Engineer: The surface this nanobody covers is a mostly helical patch of FliS, a flagellar export chaperone from Rhodospirillales, where aromatic and aliphatic side chains lie among polar and charged ones.

The target sequence is: MEMNAYRETLFDGAADIAWLTQGWRGLRLYGRKARAAILDGDAAAKAAMIHRADQLLNVMSGILDSSDASELGQRLMTLYTALRYDLLRANAENSLAALDDYESALARLDRDMIKSSESARLP

The starting binder is: DVQLQASGGGSVQAGGSLRLSCVASQNISEFFFLGWYRQVPGSQRERVALINDFGTPYAGSVEGRFTISRDNAKNSIYLQMNNLKPEDSAVYYCRAQSFSSYWGQGTQVTVSS

Folding the sequences together gives this model.
């Protein structure tokens, strides 16, 4: 199945600002759970939550590829890549500092993306 | 391939209640987004409710009257619809989504005055 067919399936009447912001809430939730797992010394829970966040980033990235030739889409793809790197560092090093970077980037994303999404329709 | 079977629709008078069910052929915990949509002939499908690990957003027109829920052991999601109005009449579809999106066959809800 071609990439366009996958993206078309993902956007089949479902994509809107509420869907997108729910995805971003998921990224924050899994980051917070990974932080709690590191603080509790629970390596299995840490790995599981970081994996869920990474999977969600893959879904969010796939949505953007099909719908946006703009600067916004390029910025989101760059940001999602950076978030995955922060999650990698957090997992490999039990790094709370990496999760701080991750959460800070998501906080800026929420403000910037909500504003941009309100002025431009997602596909 | 995932199959979704929707049921529980029917005809009720305004103010009545219905409970929709959707059974998936495999583990629903694999999906980031599960939900209910509805469609009136000649219109696009609209989101009614989603359920996921991070929230349960509702359409404004149904908030307070509809409740989405899930039972992972039964691979099922549900939509409890209370205080139904004629404008709630539609075909209701369940959906399971991650990279791919899967839809149930739909179940008709008809609310009469």
């Amino acid at each position: 199945m071609e990439m366009n067919a996958y993206r078309e399936t993902l956007f089949d009447g479902a994509a809107d600002i509420a869907w997108l912001t729910q995805g971003w809430r998921g990224l924050r939730l899994y980051g917070r759970k990974a932080r709690a797992a590191i603080l509790d010394g629970d390596a299995a829970a840490k790995a599981a939550m970081i994996h869920r966040a990474d999977q969600l980033l893959n879904v969010m990235s796939g949505i953007l590829d099909s719908s946006d030739a703009s600067e916004l889409g390029q910025r989101l793809m760059t940001l999602y890549t950076a978030l995955r790197y922060d999650l990698l560092r957090a997992n490999a090093e039990n790094s709370l500092a990496a999760l701080d970077d991750y959460e800070s980037a998501l906080a800026r994303l929420d403000r910037d993306m909500i504003k941009s999404s309100e002025s431009a329709r997602l596909p | 391939d995932v199959q979704l079977q929707a049921s529980g629709g029917g005809s009720v008078q305004a103010g009545g209640s219905l409970r929709l069910s959707c059974v998936a052929s495999q583990n629903i915990s694999e999906f980031f987004f599960l939900g209910w949509y509805r469609q009136v002939p000649g219109s696009q499908r609209e989101r009614v409710a989603l359920i996921n690990d991070f929230g349960t957003p509702y359409a404004g027109s149904v908030e307070g009257r509809f409740t989405i829920s899930r039972d992972n052991a039964k691979n099922s999601i549900y939509l409890q619809m209370n205080n139904l109005k004629p404008e709630d009449s539609a075909v209701y579809y369940c959906r399971a989504q991650s990279f791919s999106s899967y839809w149930g066959q739909g179940t008709q809800v008809t609310v009469s005055s």

How do they meet?

Analyst: Every structure and binding outcome here comes from computation, with nothing measured. Numbering runs sequentially along each chain, without an antibody scheme. In the binder's first recognition loop, CDR1, Phe32 rests against target Tyr30, Arg52, Gln55, Leu56 and Val59, and Phe33 against target Trp19. In CDR2, Asp53 makes polar contacts with target Tyr30 and Arg52, Phe54 covers the helix around target Gly26, and Pro57 meets target Gln22. In CDR3, Gln97 touches target Trp19, and Phe99 target Asn58 and Val59. Framework Arg47 forms a salt bridge with target Asp16.

Engineer: Taking that as the incumbent, the best design so far, what does mutating binder phenylalanine 33 to asparagine do?

Analyst: Computed binding goes down sharply. The phenyl ring lies against target Trp19, and a small amide probably cannot replace that broad contact. The candidate has no reliable placement on the target, so its own contacts are unknown.

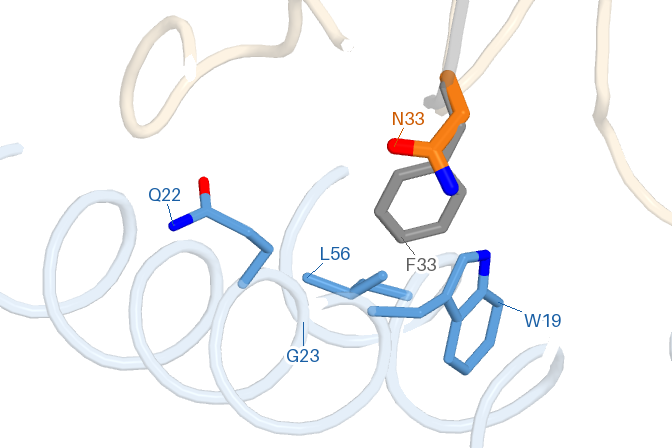
Phenylalanine 33 to asparagine, overlaid on the earlier pose, with the old side chain gray, the new one orange, and target Trp19, Gln22, Gly23 and Leu56 blue. The close-ups each come from a single predicted structure, whose polar contacts are dashed; the text goes by what most predictions agree on, which may be fewer bonds.

Engineer: And phenylalanine 33 to leucine?

Analyst: It is strongly disfavored by the calculation, again without a dependable pose. Leucine is hydrophobic but not flat, which suggests that greasiness alone is insufficient beside target Trp19.

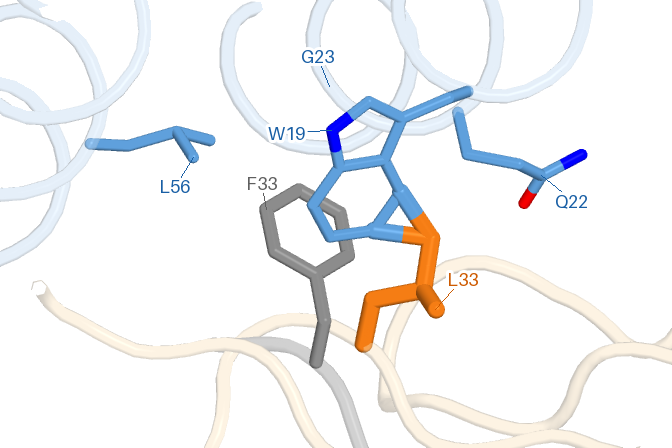
Phenylalanine 33 to leucine, with target Trp19, Gln22, Gly23 and Leu56.

Engineer: In CDR2, what about asparagine 52 to tyrosine?

Analyst: The modelled interaction gets much weaker. The asparagine only grazes target Gln22, and the candidate's position is uncertain, so the contacts do not explain the loss.

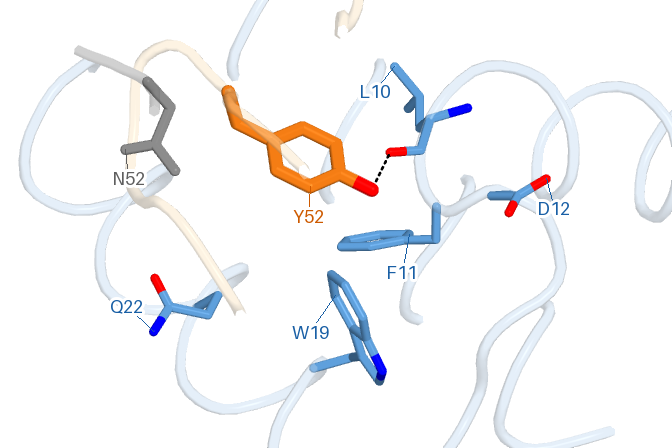
Asparagine 52 to tyrosine, with target Leu10, Phe11, Asp12, Trp19 and Gln22.

Engineer: Suppose we pair aspartate 53 to glutamate in CDR2 with arginine 95 to phenylalanine in CDR3?

Analyst: The pair is predicted to boost binding, and both mutations enter the incumbent. Glu53 keeps the hydrogen bond to target Tyr30, touches target Leu29, and bridges to target Lys33 in place of Arg52, plausibly through its longer reach. Phe95 settles against target Ala14, whereas the arginine merely brushes target Leu10 and Asp12. Hydrogen bonds also appear from binder Tyr37 to the backbone of target Ala14, and from the binder's Gly55 backbone to target Gln22. Neither mutation can be credited separately.

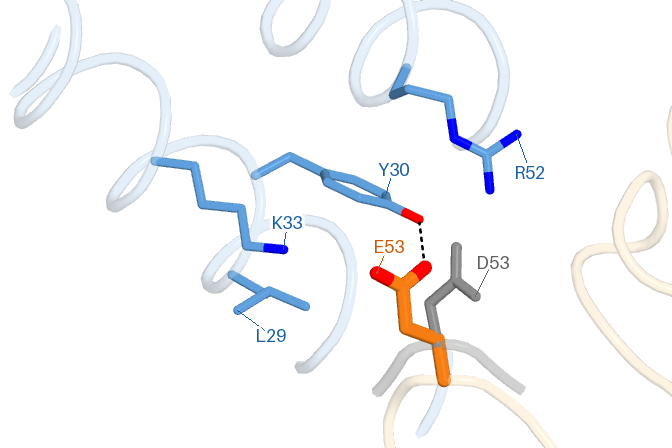
Aspartate 53 to glutamate, with target Leu29, Tyr30, Lys33 and Arg52.

Engineer: On that background, how does glycine 55 to leucine fare?

Analyst: Computed binding falls steeply, and no trustworthy pose emerges. This CDR2 glycine bonds to target Gln22 through its backbone, and adding a side chain may crowd or reshape the loop.

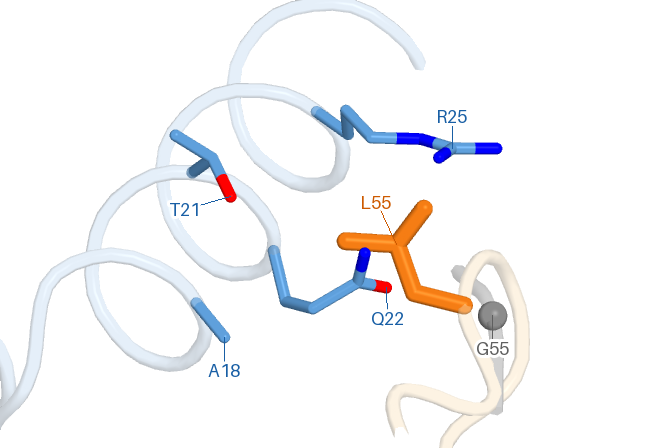
Glycine 55 to leucine, overlaid on the earlier pose, with target Ala18, Thr21, Gln22 and Arg25.

Engineer: What about phenylalanine 33 to valine?

Analyst: It is predicted to diminish binding greatly. The incumbent's ring now contacts target Trp19, Gln22, Gly23 and Leu56. Valine is probably too short to span them, though its placement is unresolved.

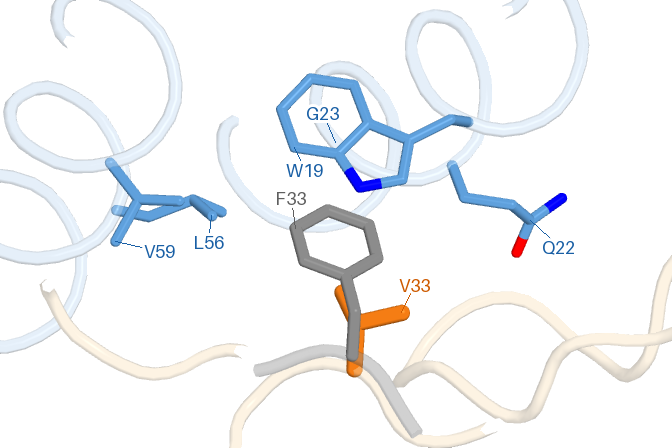
Phenylalanine 33 to valine, overlaid on the earlier pose, with target Trp19, Gln22, Gly23 and Leu56.

Engineer: And phenylalanine 32 to isoleucine together with phenylalanine 33 to leucine?

Analyst: The calculation heavily disfavors this candidate and cannot place it convincingly. CDR1 loses both rings that touch target Leu56. Since Leu33 alone fares badly in the starting design, Ile32's share is unclear.

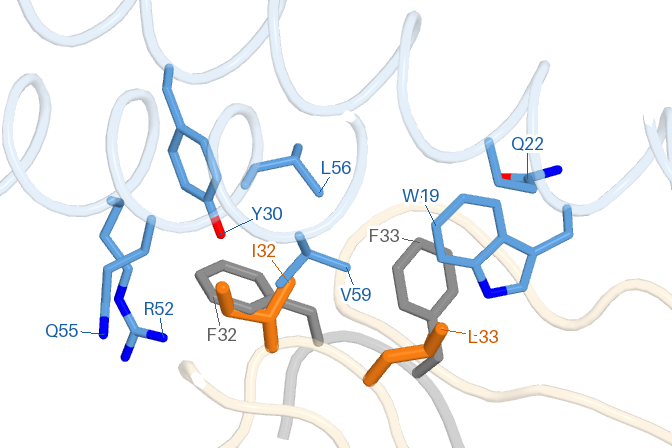
Phenylalanine 32 to isoleucine and phenylalanine 33 to leucine, with target Trp19, Tyr30, Leu56 and Val59.

Engineer: What does proline 57 to lysine do in CDR2?

Analyst: The modelled interaction gets far weaker, with no settled pose. Proline sits against target Ala18 and Gln22, and a flexible, charged chain may sacrifice both compact fit and backbone restraint.

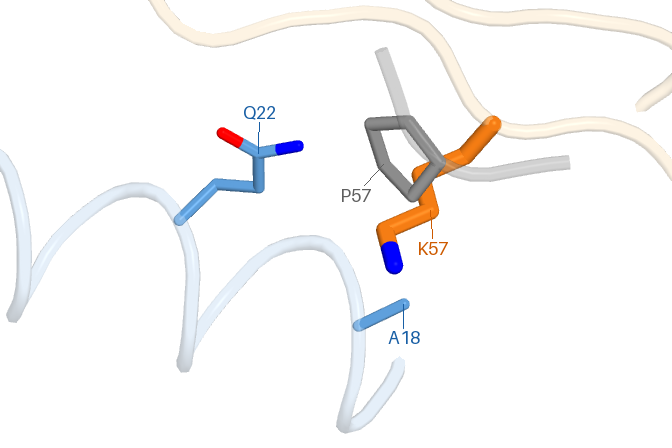
Proline 57 to lysine, with target Ala18 and Gln22.

Engineer: And proline 57 to phenylalanine?

Analyst: Computed binding again drops a long way, leaving the geometry uncertain. With an uncharged replacement also losing, proline's shape seems to be what suits target Ala18 and Gln22.

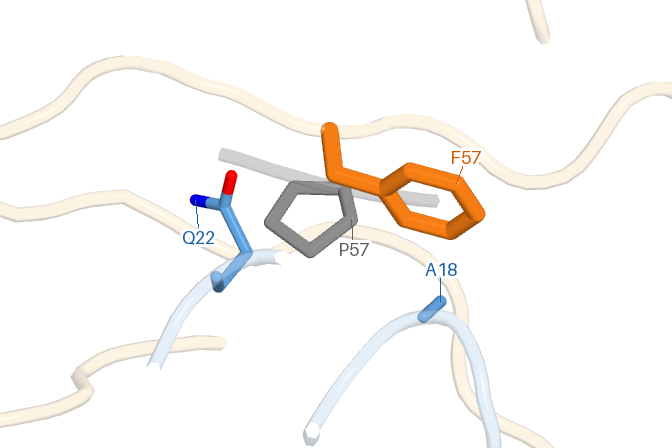
Proline 57 to phenylalanine, with target Ala18 and Gln22.

Engineer: How about phenylalanine 32 to tyrosine?

Analyst: It is strongly disfavored by the calculation. The ring keeps most of its neighbors and gains hydrogen bonds to the target's Gln55 and Arg52 backbone, but loses target Val59. Accommodating the hydroxyl may cost more in packing and lost hydration than those bonds repay.

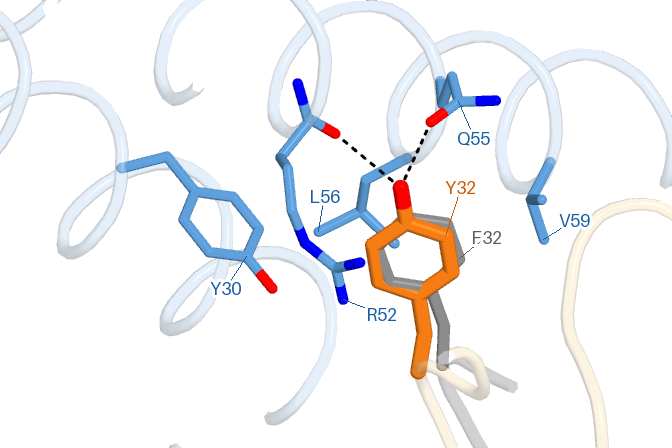
Phenylalanine 32 to tyrosine, with target Tyr30, Arg52, Gln55, Leu56 and Val59.

Engineer: What happens with tyrosine 58 to isoleucine in CDR2 plus glutamine 97 to tryptophan in CDR3?

Analyst: Predicted binding goes far down, and no reliable complex results. In the incumbent, Gln97 hydrogen-bonds to target Trp19 and touches target Val59, while Tyr58 has no consistent target partner. Losing that bond or disturbing CDR2 could be responsible, but the effects cannot be separated.

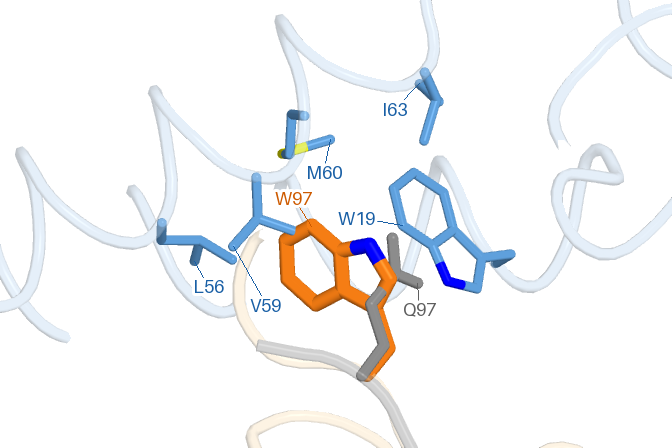
Glutamine 97 to tryptophan, overlaid on the earlier pose, with target Trp19, Leu56, Val59, Met60 and Ile63.

Engineer: And phenylalanine 33 to leucine alone, on the present incumbent?

Analyst: The modelled interaction gets much weaker here too, without a credible pose. Binder Glu53 and Phe95 apparently cannot compensate for removing the ring beside target Trp19.

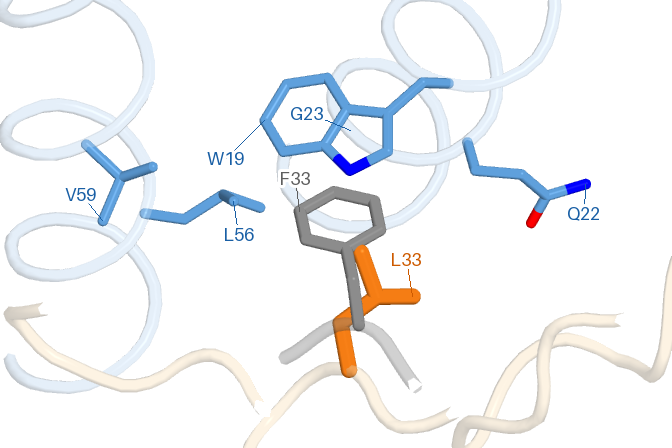
Phenylalanine 33 to leucine, with target Trp19, Gln22, Gly23, Leu56 and Val59.

Engineer: What about asparagine 52 to arginine?

Analyst: It is predicted to diminish binding severely, and its placement is unclear. The asparagine's faint contact with target Gln22 explains little. As tyrosine also loses, this position may lack room for a large side chain.

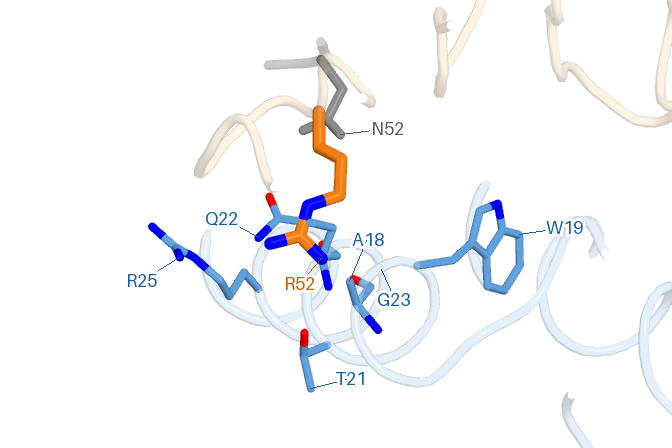
Asparagine 52 to arginine, overlaid on the earlier pose, with target Trp19, Gln22 and Arg25.

Engineer: How does phenylalanine 33 to tyrosine fare?

Analyst: Computed binding goes up, making this candidate the incumbent. Tyr33 still lies against target Trp19 and, while giving up phenylalanine's other packing, hydrogen-bonds to the backbone of target Trp19 and Gly23. The likely advantage is keeping an aromatic ring while placing a hydroxyl where partners are available.

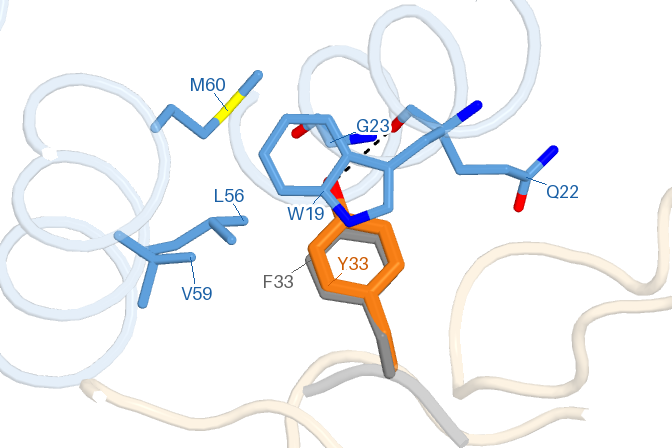
Phenylalanine 33 to tyrosine, with target Trp19, Gln22, Gly23 and Leu56.

Engineer: And phenylalanine 54 to tyrosine?

Analyst: The calculation disfavors it by a wide margin and yields no firm pose. Phe54 nestles among target Gln22, Arg25, Gly26, Leu29, Tyr30 and Leu56. Glycine lets a ring approach a helix closely, perhaps leaving no space for a hydroxyl.

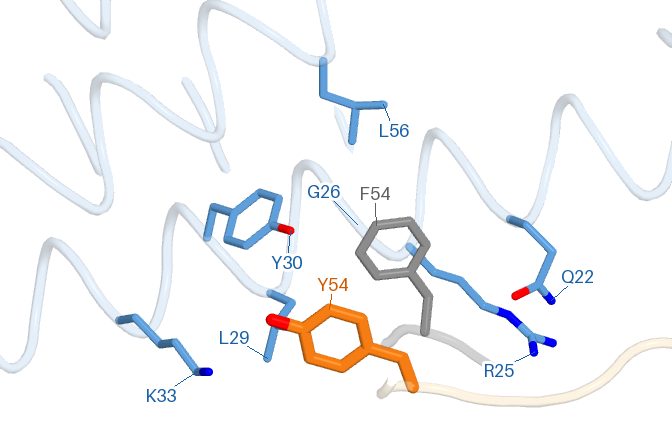
Phenylalanine 54 to tyrosine, overlaid on the earlier pose, with target Gln22, Arg25, Gly26, Leu29 and Tyr30.

Engineer: What does leucine 50 to tryptophan do in CDR2?

Analyst: The modelled interaction gets stronger, and Trp50 joins the incumbent. Leucine reaches only target Trp19, whereas the indole also covers target Ala18 and Gln22, probably filling the space better. The backbones of binder Ser29 and Glu30 gain hydrogen bonds to target Arg52. In exchange, binder Arg47 loses contact with target Ala18, binder Phe54 with target Tyr30, and binder Gly55 its bond to target Gln22.

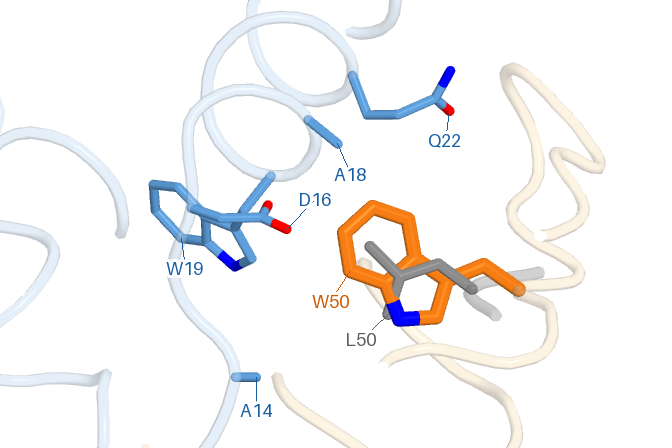
Leucine 50 to tryptophan, with target Ala18, Trp19 and Gln22.

Engineer: From there, what about tryptophan 50 to glutamate?

Analyst: Computed binding plunges, and the candidate cannot be placed with confidence. Glutamate removes the broad surface over target Ala18, Trp19 and Gln22, and its charge may be unwelcome near target Asp16.

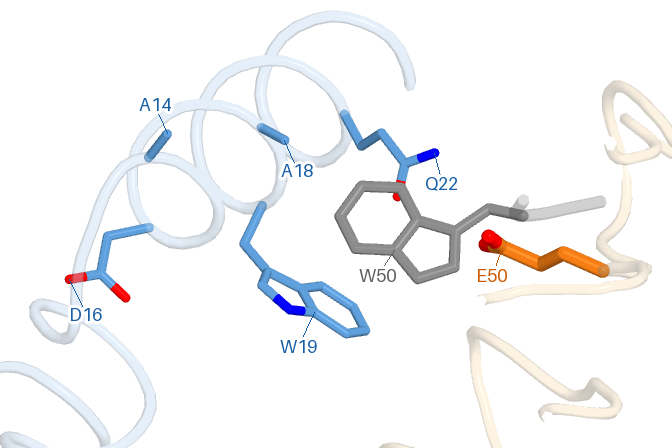
Tryptophan 50 to glutamate, with target Asp16, Ala18, Trp19 and Gln22.

Engineer: And phenylalanine 32 to valine?

Analyst: It is predicted to diminish binding greatly. Valine retains target Gln55, Leu56 and Val59 but no longer reaches target Tyr30 or Arg52. Binder Glu30 loses its backbone bond to target Arg52, and binder Glu53 loses target Leu29 and the salt bridge to target Lys33. New contacts, binder Tyr33 with target Val59 and binder Phe54 with target Tyr30, do not compensate. The larger ring seems to support the surrounding interface.

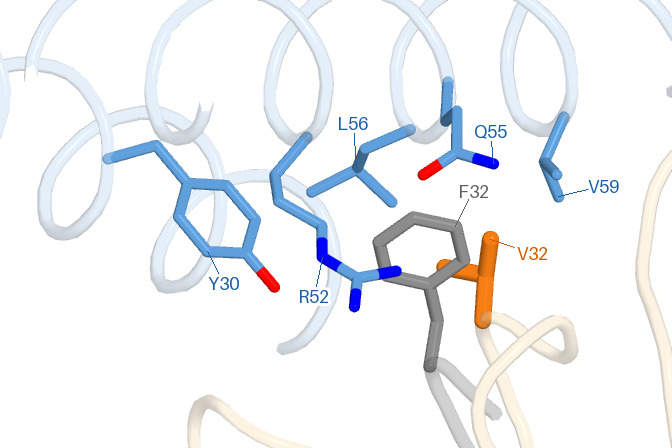
Phenylalanine 32 to valine, with target Tyr30, Arg52, Gln55, Leu56 and Val59.

Engineer: Which design comes out best overall?

Analyst: The one carrying phenylalanine 33 to tyrosine, leucine 50 to tryptophan, aspartate 53 to glutamate and arginine 95 to phenylalanine. Its predicted binding is far stronger than the starting design's, and its interface is modelled confidently.

Its sequence is: DVQLQASGGGSVQAGGSLRLSCVASQNISEFFYLGWYRQVPGSQRERVAWINEFGTPYAGSVEGRFTISRDNAKNSIYLQMNNLKPEDSAVYYCFAQSFSSYWGQGTQVTVSS

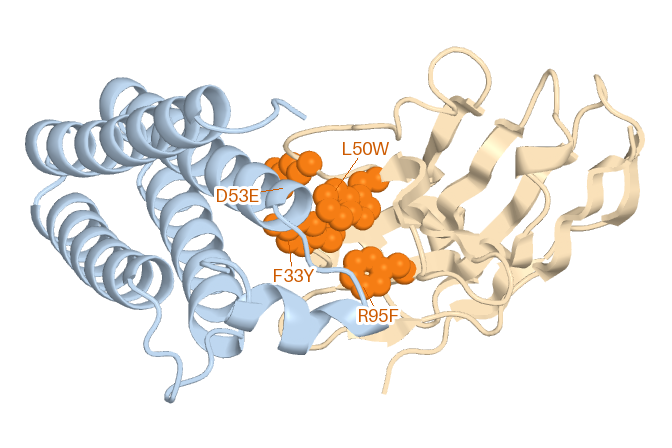
The final complex, with the target pale blue, the binder pale orange, and side chains that differ from the start as orange spheres.

Engineer: So what does this target want from a binder?

Analyst: The predictions favor aromatic side chains matched to each site: Phe32 against target Tyr30, Arg52, Gln55, Leu56 and Val59; Tyr33 and Trp50 around target Trp19; and Phe54 over target Gly26. An added hydroxyl is favored at binder position 33 but disfavored at 32 and 54, so extra hydrogen bonding is no guarantee. Alongside these rings, the predictions favor binder Glu53, which finally bridges to both target Lys33 and Arg52, although its benefit is seen only together with binder Phe95.

They also favor keeping the binder's Asn52, Gly55 and Pro57 and, less certainly, Gln97 with its hydrogen bond to target Trp19. The binder changes to avoid are smaller, nonaromatic side chains at 32 or 33, glutamate at 50, and bulky replacements at 52, 55 or 57.